User: What surface does this nanobody cover on its target, a GIY-YIG nuclease family protein from Bacteroidota?

Target: MPCFTYILFSTRLNLFYVGVTNNIEKRLIEHNKFASCFTSTGVPWTLLWSTSKTDRKSAERLESRLKNLTRKRKIEFMIKYKDGISQELSIKILNQLM

Starting nanobody: QVQLVETGGGLVQAGGSLRLSCAASGNISSIFIMGWFRQAPGKQRELVAAITRTRITTYADSVKGRFTISRDNTKGSVYLQMNSLKPEDTAVYYCAAWVVRNGNIDGLYWGRGTQVTVSS

Computed backbone of the complex, before any changes:
């Protein structure tokens, strides 16, 4: 089963979140719940970028790499690998963060 | 690299008040979000309140209007003022902190917890 590495952004917190999941849509809903979730202070979370990997280990390796990139380098990475950008809102956000 | 120590728990009668404190030590400058969770016997741990460095707050519906979270960024401390306490508020209360590194949330740290018991 494919596994995804993904990057969310909270405009409220001005922070990224990098994660791994089998189901991005379900995971995004979980991040945007108000109750019981520690990320609720950053709602709404917007999906900026994602990619599939053949297994979880590969997705986790990419997750670790992305977490270690500086803020500037994360933005540059997403723009370089533009096929992973999820929607027009994501492009707008990335342009504003540049 | 962050340690959290809770104080202020105890036994209180219904309708009473308690003030919980949590002191952070270690890499305090990396802490962005601090908050309180609670766990009653036989129940899942739940968020009570959270506060960001810029003082954006979130509260569980069950405590809105009764509990107030606040924070001292200089001391690395977070506080929970608990008013109009109910027996249902009885739980172990845990301090928690999220750290930020490289522009993303990068770690979650927990205190040992402090018992709050509200008698009827």
């Amino acid at each position: 089963m494919p596994c995804f590495t993904y990057i969310l952004f909270s405009t409220r917190l001005n922070l990224f979140y990098v994660g791994v999941t089998n189901n991005i849509e379900k995971r995004l809903i979980e991040h945007n719940k108000f109750a019981s979730c520690f990320t609720s202070t950053g709602v709404p979370w917007t999906l900026l970028w994602s990619t599939s990997k053949t297994d979880r280990k590969s997705a986790e390796r990419l997750e670790s790499r992305l977490k270690n990139l500086t803020r500037k380098r994360k933005i540059e990475f997403m723009i370089k690998y533009k096929d992973g950008i999820s929607q027009e809102l994501s492009i707008k956000i990335l342009n504003q963060l540049m | 690299q962050v340690q959290l120590v809770e104080t202020g728990g105890g036994l209180v009668q219904a309708g009473g008040s308690l003030r919980l404190s949590c002191a952070a030590s270690g890499n305090i400058s990396s802490i962005f979000i601090m908050g309180w969770f609670r766990q009653a016997p036989g129940k899942q741990r739940e968020l009570v309140a959270a506060i960001t460095r810029t003082r954006i707050t979130t509260y569980a519906d069950s405590v809105k209007g009764r509990f107030t979270i606040s924070r001292d960024n200089t001391k690395g401390s977070v506080y929970l003022q608990m008013n109009s306490l109910k027996p249902e508020d009885t739980a172990v209360y845990y301090c928690a902190a999220w750290v930020v590194r490289n522009g993303n949330i990068d770690g979650l740290y927990w205190g040992r917890g402090t018992q709050v018991t509200v008698s009827s």

Expert: It covers the target's strand from Leu15 to Val18, a helical patch around Phe38, and the stretch from Lys67 to Lys74. With each chain numbered sequentially, the binder's CDR3 forms backbone hydrogen bonds with target Phe16 and reaches Lys67, Asn68 and Lys74. Framework and CDR3 side chains surround target Phe38, while CDR1 meets Leu13, Leu15 and Thr41, and CDR2 meets Arg12. None of these binders has been made or assayed, so all structures and outcomes are predictions.

User: What does N104Q+I105L in CDR3 do?

Expert: It is superior to the start by the score and becomes the current lead. Gln104 keeps asparagine's contacts with target Phe16 and Lys74, and its longer side chain also lies against Lys67 and hydrogen-bonds to that backbone. Leu105 retains the Phe16 backbone bond and Trp45 contact, adding Leu15. These gains plausibly outweigh binder Asn102 losing its bond to the Asn68 backbone.

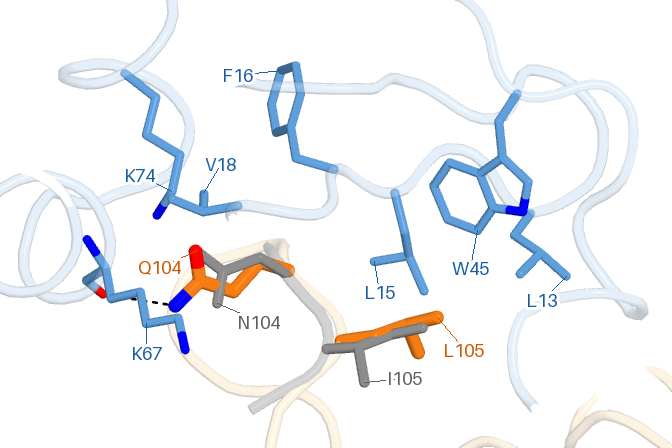
N104Q+I105L near target Leu15, Phe16, Lys67 and Lys74, with old side chains gray, new ones orange and target residues blue. These views use one predicted model apiece and draw its polar contacts as dashes; only those that persist from model to model count as bonds in the text.

User: How about I56W+V100Y?

Expert: That is predicted to be severely damaging. Ile56 in CDR2 rests against target Arg12, and Val100 in CDR3 against Leu15, but the variant cannot be placed reliably. One or both rings may be too bulky.

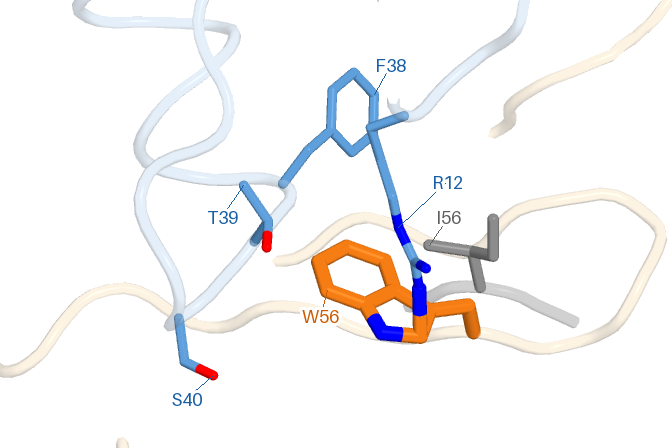
I56W with target Arg12, Phe38 and Thr39.

User: And I56L+T58N+W98R?

Expert: This step is predicted to be advantageous, and all three changes enter the lead. Leu56 still meets target Arg12. In CDR2, Asn58 trades threonine's Thr41 contact for one with target Phe34 and a hydrogen bond to Ser40. In CDR3, Arg98 keeps Phe38 but gives up tryptophan's contacts with Tyr17 and Thr39. The new hydrogen bond may help, though no change is isolated.

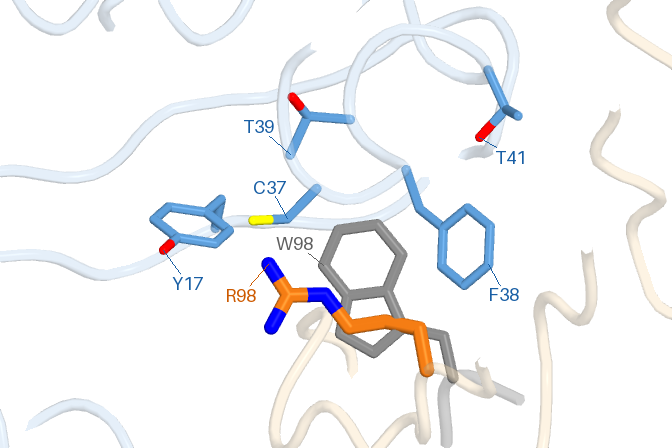
W98R beside target Tyr17, Phe38 and Thr39.

User: What happens with N102L+G103W in CDR3?

Expert: It is inferior to the lead by the score. Leucine cannot make Asn102's side-chain bond to the target's Lys67 backbone, and it leaves Leu69 and Thr70 for Asn68. Trp103 preserves glycine's backbone bond with Phe16 and reaches Arg71, but binder Gln104 loses its bond to Lys74. The lost polar links probably matter.

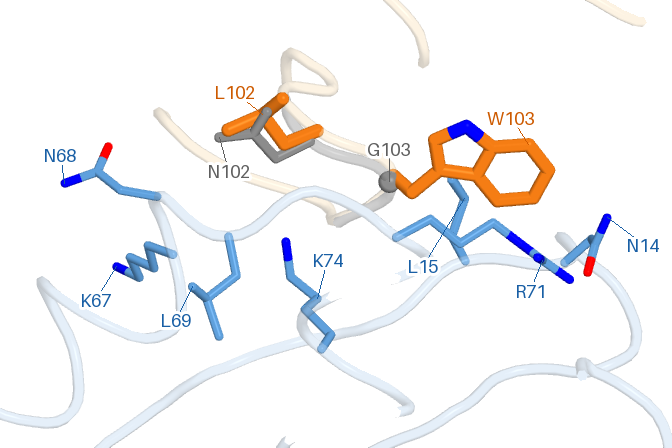
N102L+G103W near target Lys67, Asn68, Arg71 and Lys74.

User: How does I33V+L56W fare?

Expert: The pair is predicted to be damaging. In the lead, CDR1's Ile33 touches target Phe38 and Thr41, whereas the shorter valine reaches only Phe38. Trp56 meets Thr41 but abandons Arg12. Either loss could be responsible.

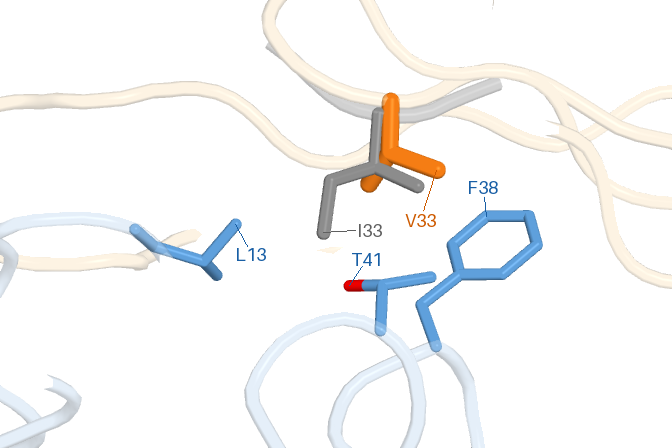
I33V with target Phe38 and Thr41.

User: What about I33M+N102D?

Expert: By the score it is far inferior. Met33 keeps both of isoleucine's contacts. Asp102 stays against target Leu69 and Thr70 and gains a backbone bond with Arg71, but loses the bond to the Lys67 backbone. Aspartate lacks asparagine's side-chain hydrogen donor, a possible cause. New contacts from binder Asn58 to Thr41 and Leu105 to Tyr17 do not compensate.

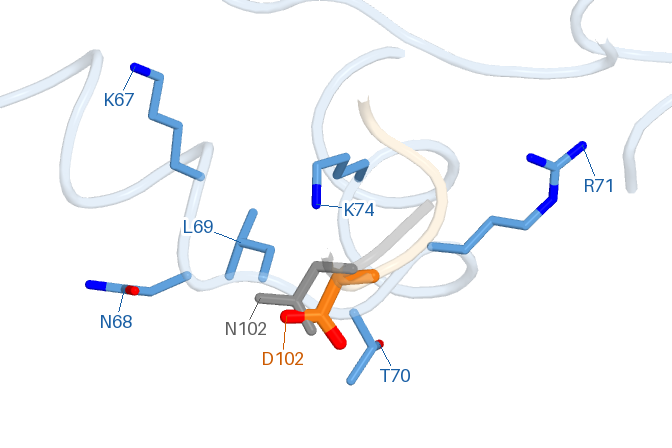
N102D among target Lys67, Leu69, Thr70 and Arg71.

User: What comes of L56P+R98I?

Expert: It is predicted to be damaging. Pro56 loses target Arg12 and finds no lasting partner, and its rigid ring may distort CDR2. Ile98 still touches Phe38, while binder Leu105 swaps target Leu15 for Tyr17.

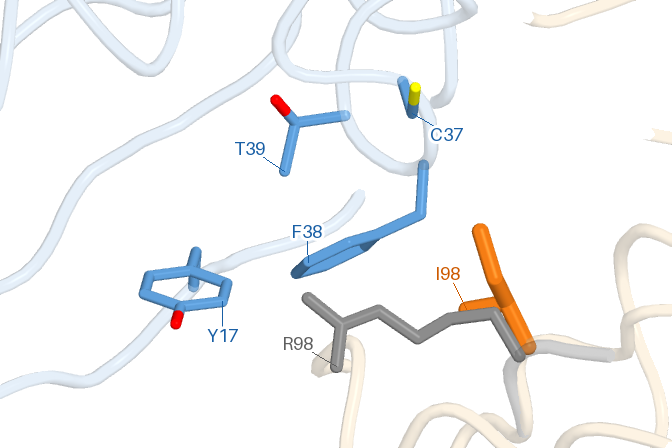
R98I near target Tyr17 and Phe38.

User: And F32Y+A97K?

Expert: The score rates it inferior. CDR1's Phe32 lies against target Leu13 and Leu15, while tyrosine keeps only Leu15, perhaps because its hydroxyl suits that greasy patch poorly. At the base of CDR3, Lys97 only grazes Phe38, as alanine does, adding charge without a new partner.

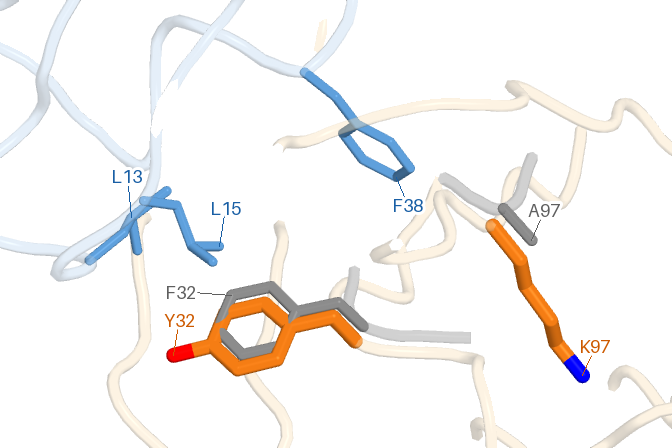
F32Y+A97K with target Leu13, Leu15 and Phe38.

User: What does I33T+L56I+R98G give?

Expert: A design that is inferior by the score. Thr33 keeps target Phe38 but loses Thr41, which binder Thr52 picks up. Ile56 holds the Arg12 contact. Gly98, with no side chain, scarcely reaches Phe38, so thinner cover over that ring may contribute.

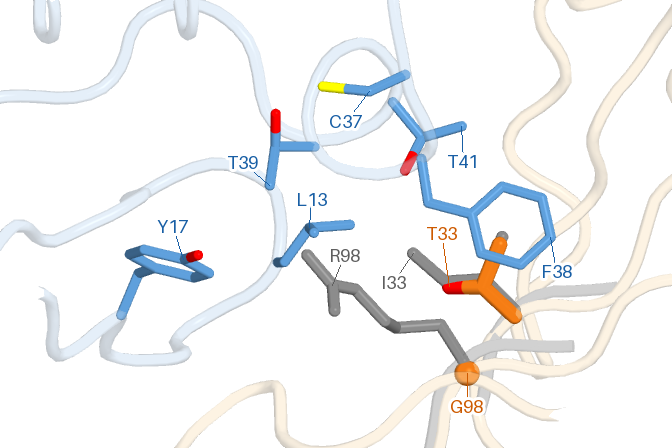
I33T+R98G around target Phe38 and Thr41.

User: How does I33M+A97D compare?

Expert: It is predicted to be damaging. Met33 again touches target Phe38 and Thr41, and Asp97 remains at the fringe of Phe38. Binder Asn58 loses target Phe34, but the contacts otherwise explain little.

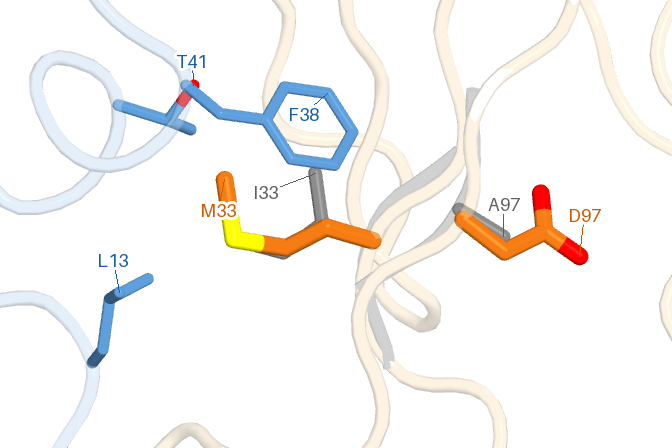
I33M+A97D near target Phe38 and Thr41.

User: What about G35S+Y59F+G103A?

Expert: These are predicted to be tolerated, scoring about level, so the lead stays. CDR1's Ser35 loses glycine's faint touch on target Phe38, and CDR2's Phe59 skims Phe34 as tyrosine does. Ala103 keeps the Phe16 backbone bond and adds Arg71. Binder Ile33, Leu47 and Ala50 all lose Phe38, so gains and losses may offset each other.

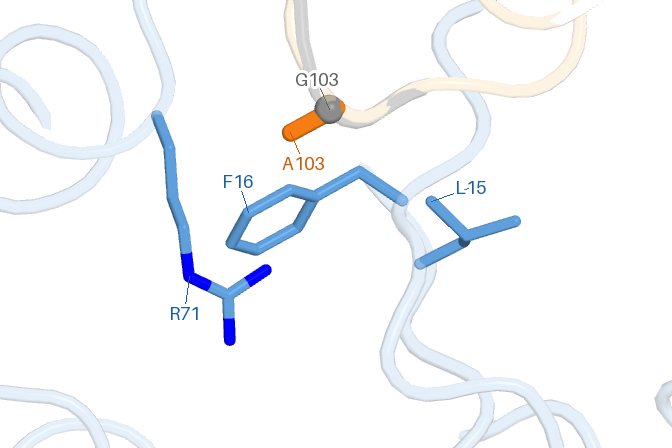
G103A beside target Phe16 and Arg71.

User: And A97E+Q104N?

Expert: That step is inferior by the score. Glu97 makes only alanine's marginal contact with target Phe38. Asn104 still hydrogen-bonds to the Lys67 backbone and Lys74, but no longer nestles against them or Phe16. Binder Arg101 loses its Lys67 backbone bond, and Asn102 loses Thr70. Glutamine's length seems useful, although the added charge could also be responsible.

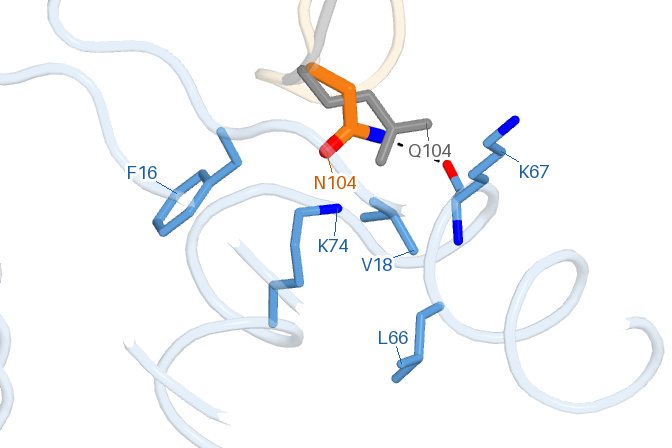
Q104N with target Phe16, Lys67 and Lys74.

User: What happens with I33Y+N58W+R98W?

Expert: It is predicted to be severely damaging, and no trustworthy binding arrangement emerges. The replaced residues contact target Phe38, Thr41 and Phe34 and supply the Ser40 hydrogen bond. Trp98 fits in the starting design, so crowding from the other rings, or all three together, is a likelier cause.

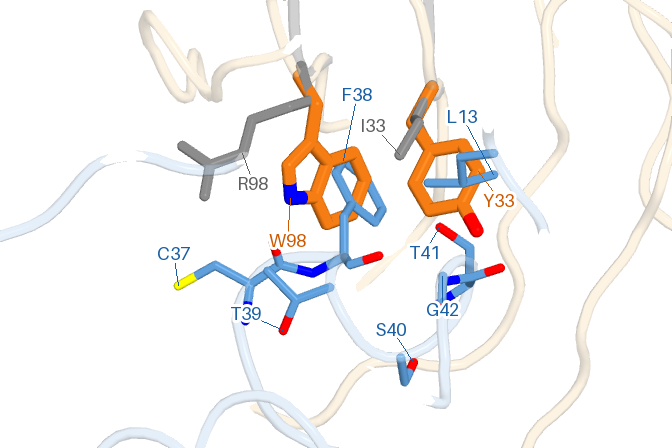
I33Y+R98W laid onto the lead's pose, near target Phe38, Ser40 and Thr41.

User: How about I33W+Y59R?

Expert: The score makes it far inferior. Trp33 loses target Phe38 and only brushes Thr41, while Arg59 gives up tyrosine's slight contact with Phe34. Binder Ala96 and Leu108 also lose Phe38, and Asn58 loses Phe34. Tryptophan's bulk may push this region apart.

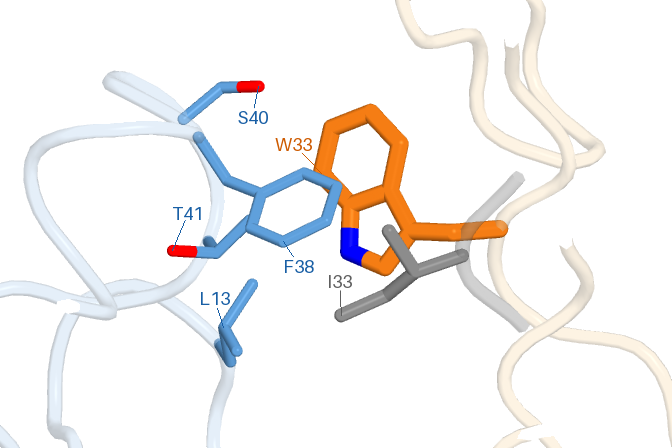
I33W near target Phe38 and Thr41.

User: What does V99T+L108M in CDR3 do?

Expert: It is superior by the score and becomes the current lead. Neither valine nor threonine at 99 has a lasting target contact. Met108 meets target Phe38 as leucine does, and binder Leu105 gains Tyr17. Flexible methionine may fit the ring better, or threonine may help the loop settle, but their effects cannot be separated.

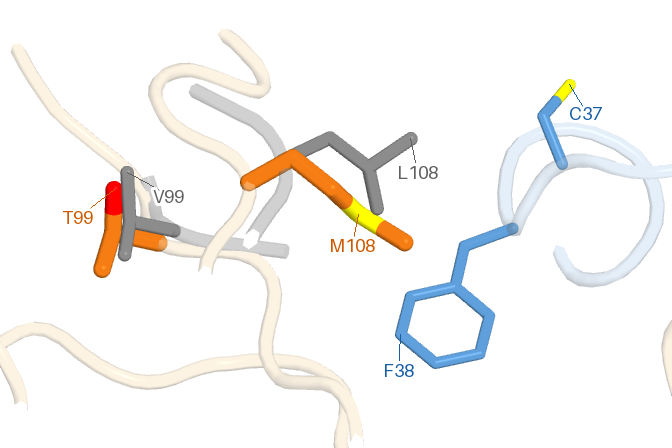
V99T+L108M with target Cys37 and Phe38.

User: And R98V+V100I?

Expert: The pair is predicted to be damaging. Val98 still touches target Phe38, and Ile100 still touches Leu15. However, the binder's Leu105 loses Leu15 and its framework Phe37 loses Ser36, suggesting that these branched replacements shift their neighbors.

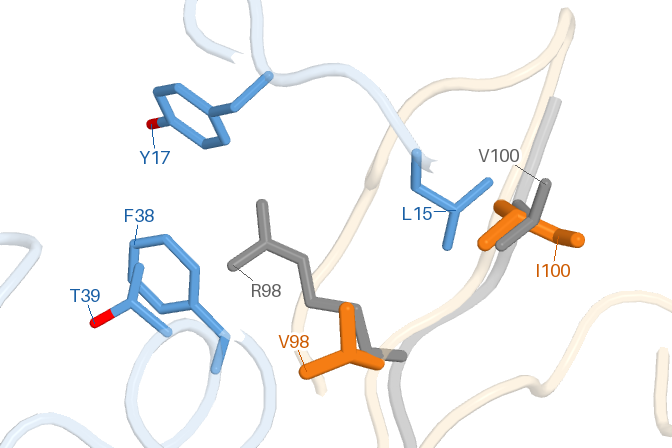
R98V+V100I near target Leu15 and Phe38.

User: How does F32L+V100F fare?

Expert: It is far inferior by the score. Leu32 keeps target Leu15 but loses Leu13, and Phe100 hardly meets Leu15 despite being larger than valine. Binder Leu105 loses Leu15, and Arg101 and Gln104 lose their Lys67 backbone bonds, although Ile33 regains Thr41. The ring at 100 may displace CDR3.

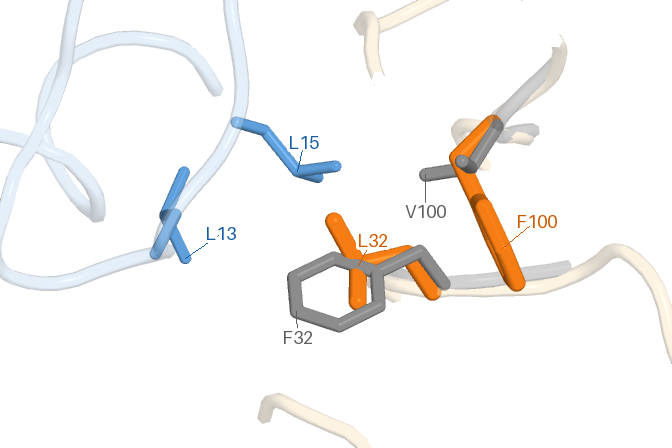
F32L+V100F with target Leu13 and Leu15.

User: What about L56I+R98Q?

Expert: It is predicted to be tolerated, with about the same score, and the lead stands. Ile56 keeps target Arg12 and Gln98 keeps Phe38, though binder Phe37 loses Ser36. Arginine's charge therefore seems dispensable at 98.

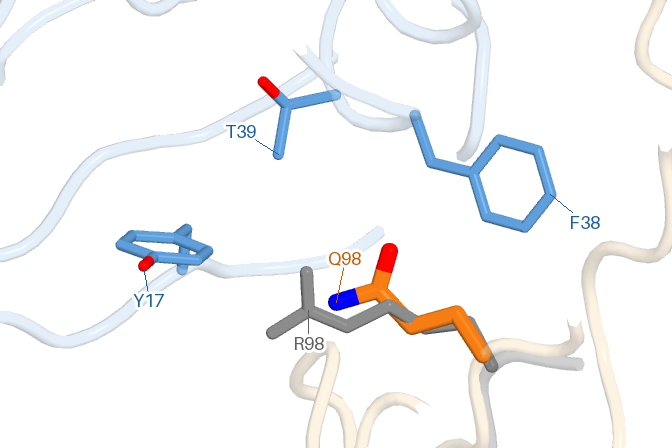
R98Q beside target Tyr17, Phe38 and Thr39.

User: Which design is best overall?

Expert: The one carrying I56L+T58N+W98R+V99T+N104Q+I105L+L108M. It is far superior to the start by the score, with moderate confidence in the predicted interface.

Its sequence is: QVQLVETGGGLVQAGGSLRLSCAASGNISSIFIMGWFRQAPGKQRELVAAITRTRLTNYADSVKGRFTISRDNTKGSVYLQMNSLKPEDTAVYYCAARTVRNGQLDGMYWGRGTQVTVSS

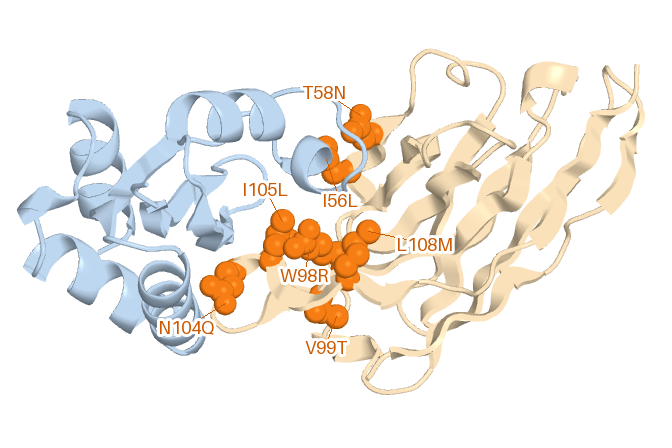
The final complex, with the target pale blue, the binder pale orange and side chains that differ from the start as orange spheres.

User: So what does this target want from a binder?

Expert: The predictions favor a CDR3 that pairs with the target's Phe16 backbone through positions 103 and 105, with glycine or alanine at 103 and leucine at 105 against Leu15, Tyr17 and Trp45. They favor hydrogen donors toward the target's Lys67 backbone, supplied by Arg101, Asn102 and Gln104, with Gln104 also bonding to Lys74.

Target Phe38 is best enclosed by mostly nonpolar side chains, from binder Ile33, Phe37, Leu47, Ala50, Ala96 and Met108, plus a long arginine or glutamine at 98. The target's Leu13 and Leu15 patch suits binder Phe32 and a compact Val100. In CDR2, leucine or isoleucine at 56 suits target Arg12, and Asn58 bonds to Ser40.

The predictions disfavor large rings at binder positions 33, 56 and 100, charges at 97, proline at 56, branched or absent side chains at 98, and leucine or aspartate at 102. Every change comes with others, so these preferences are inferred from combinations.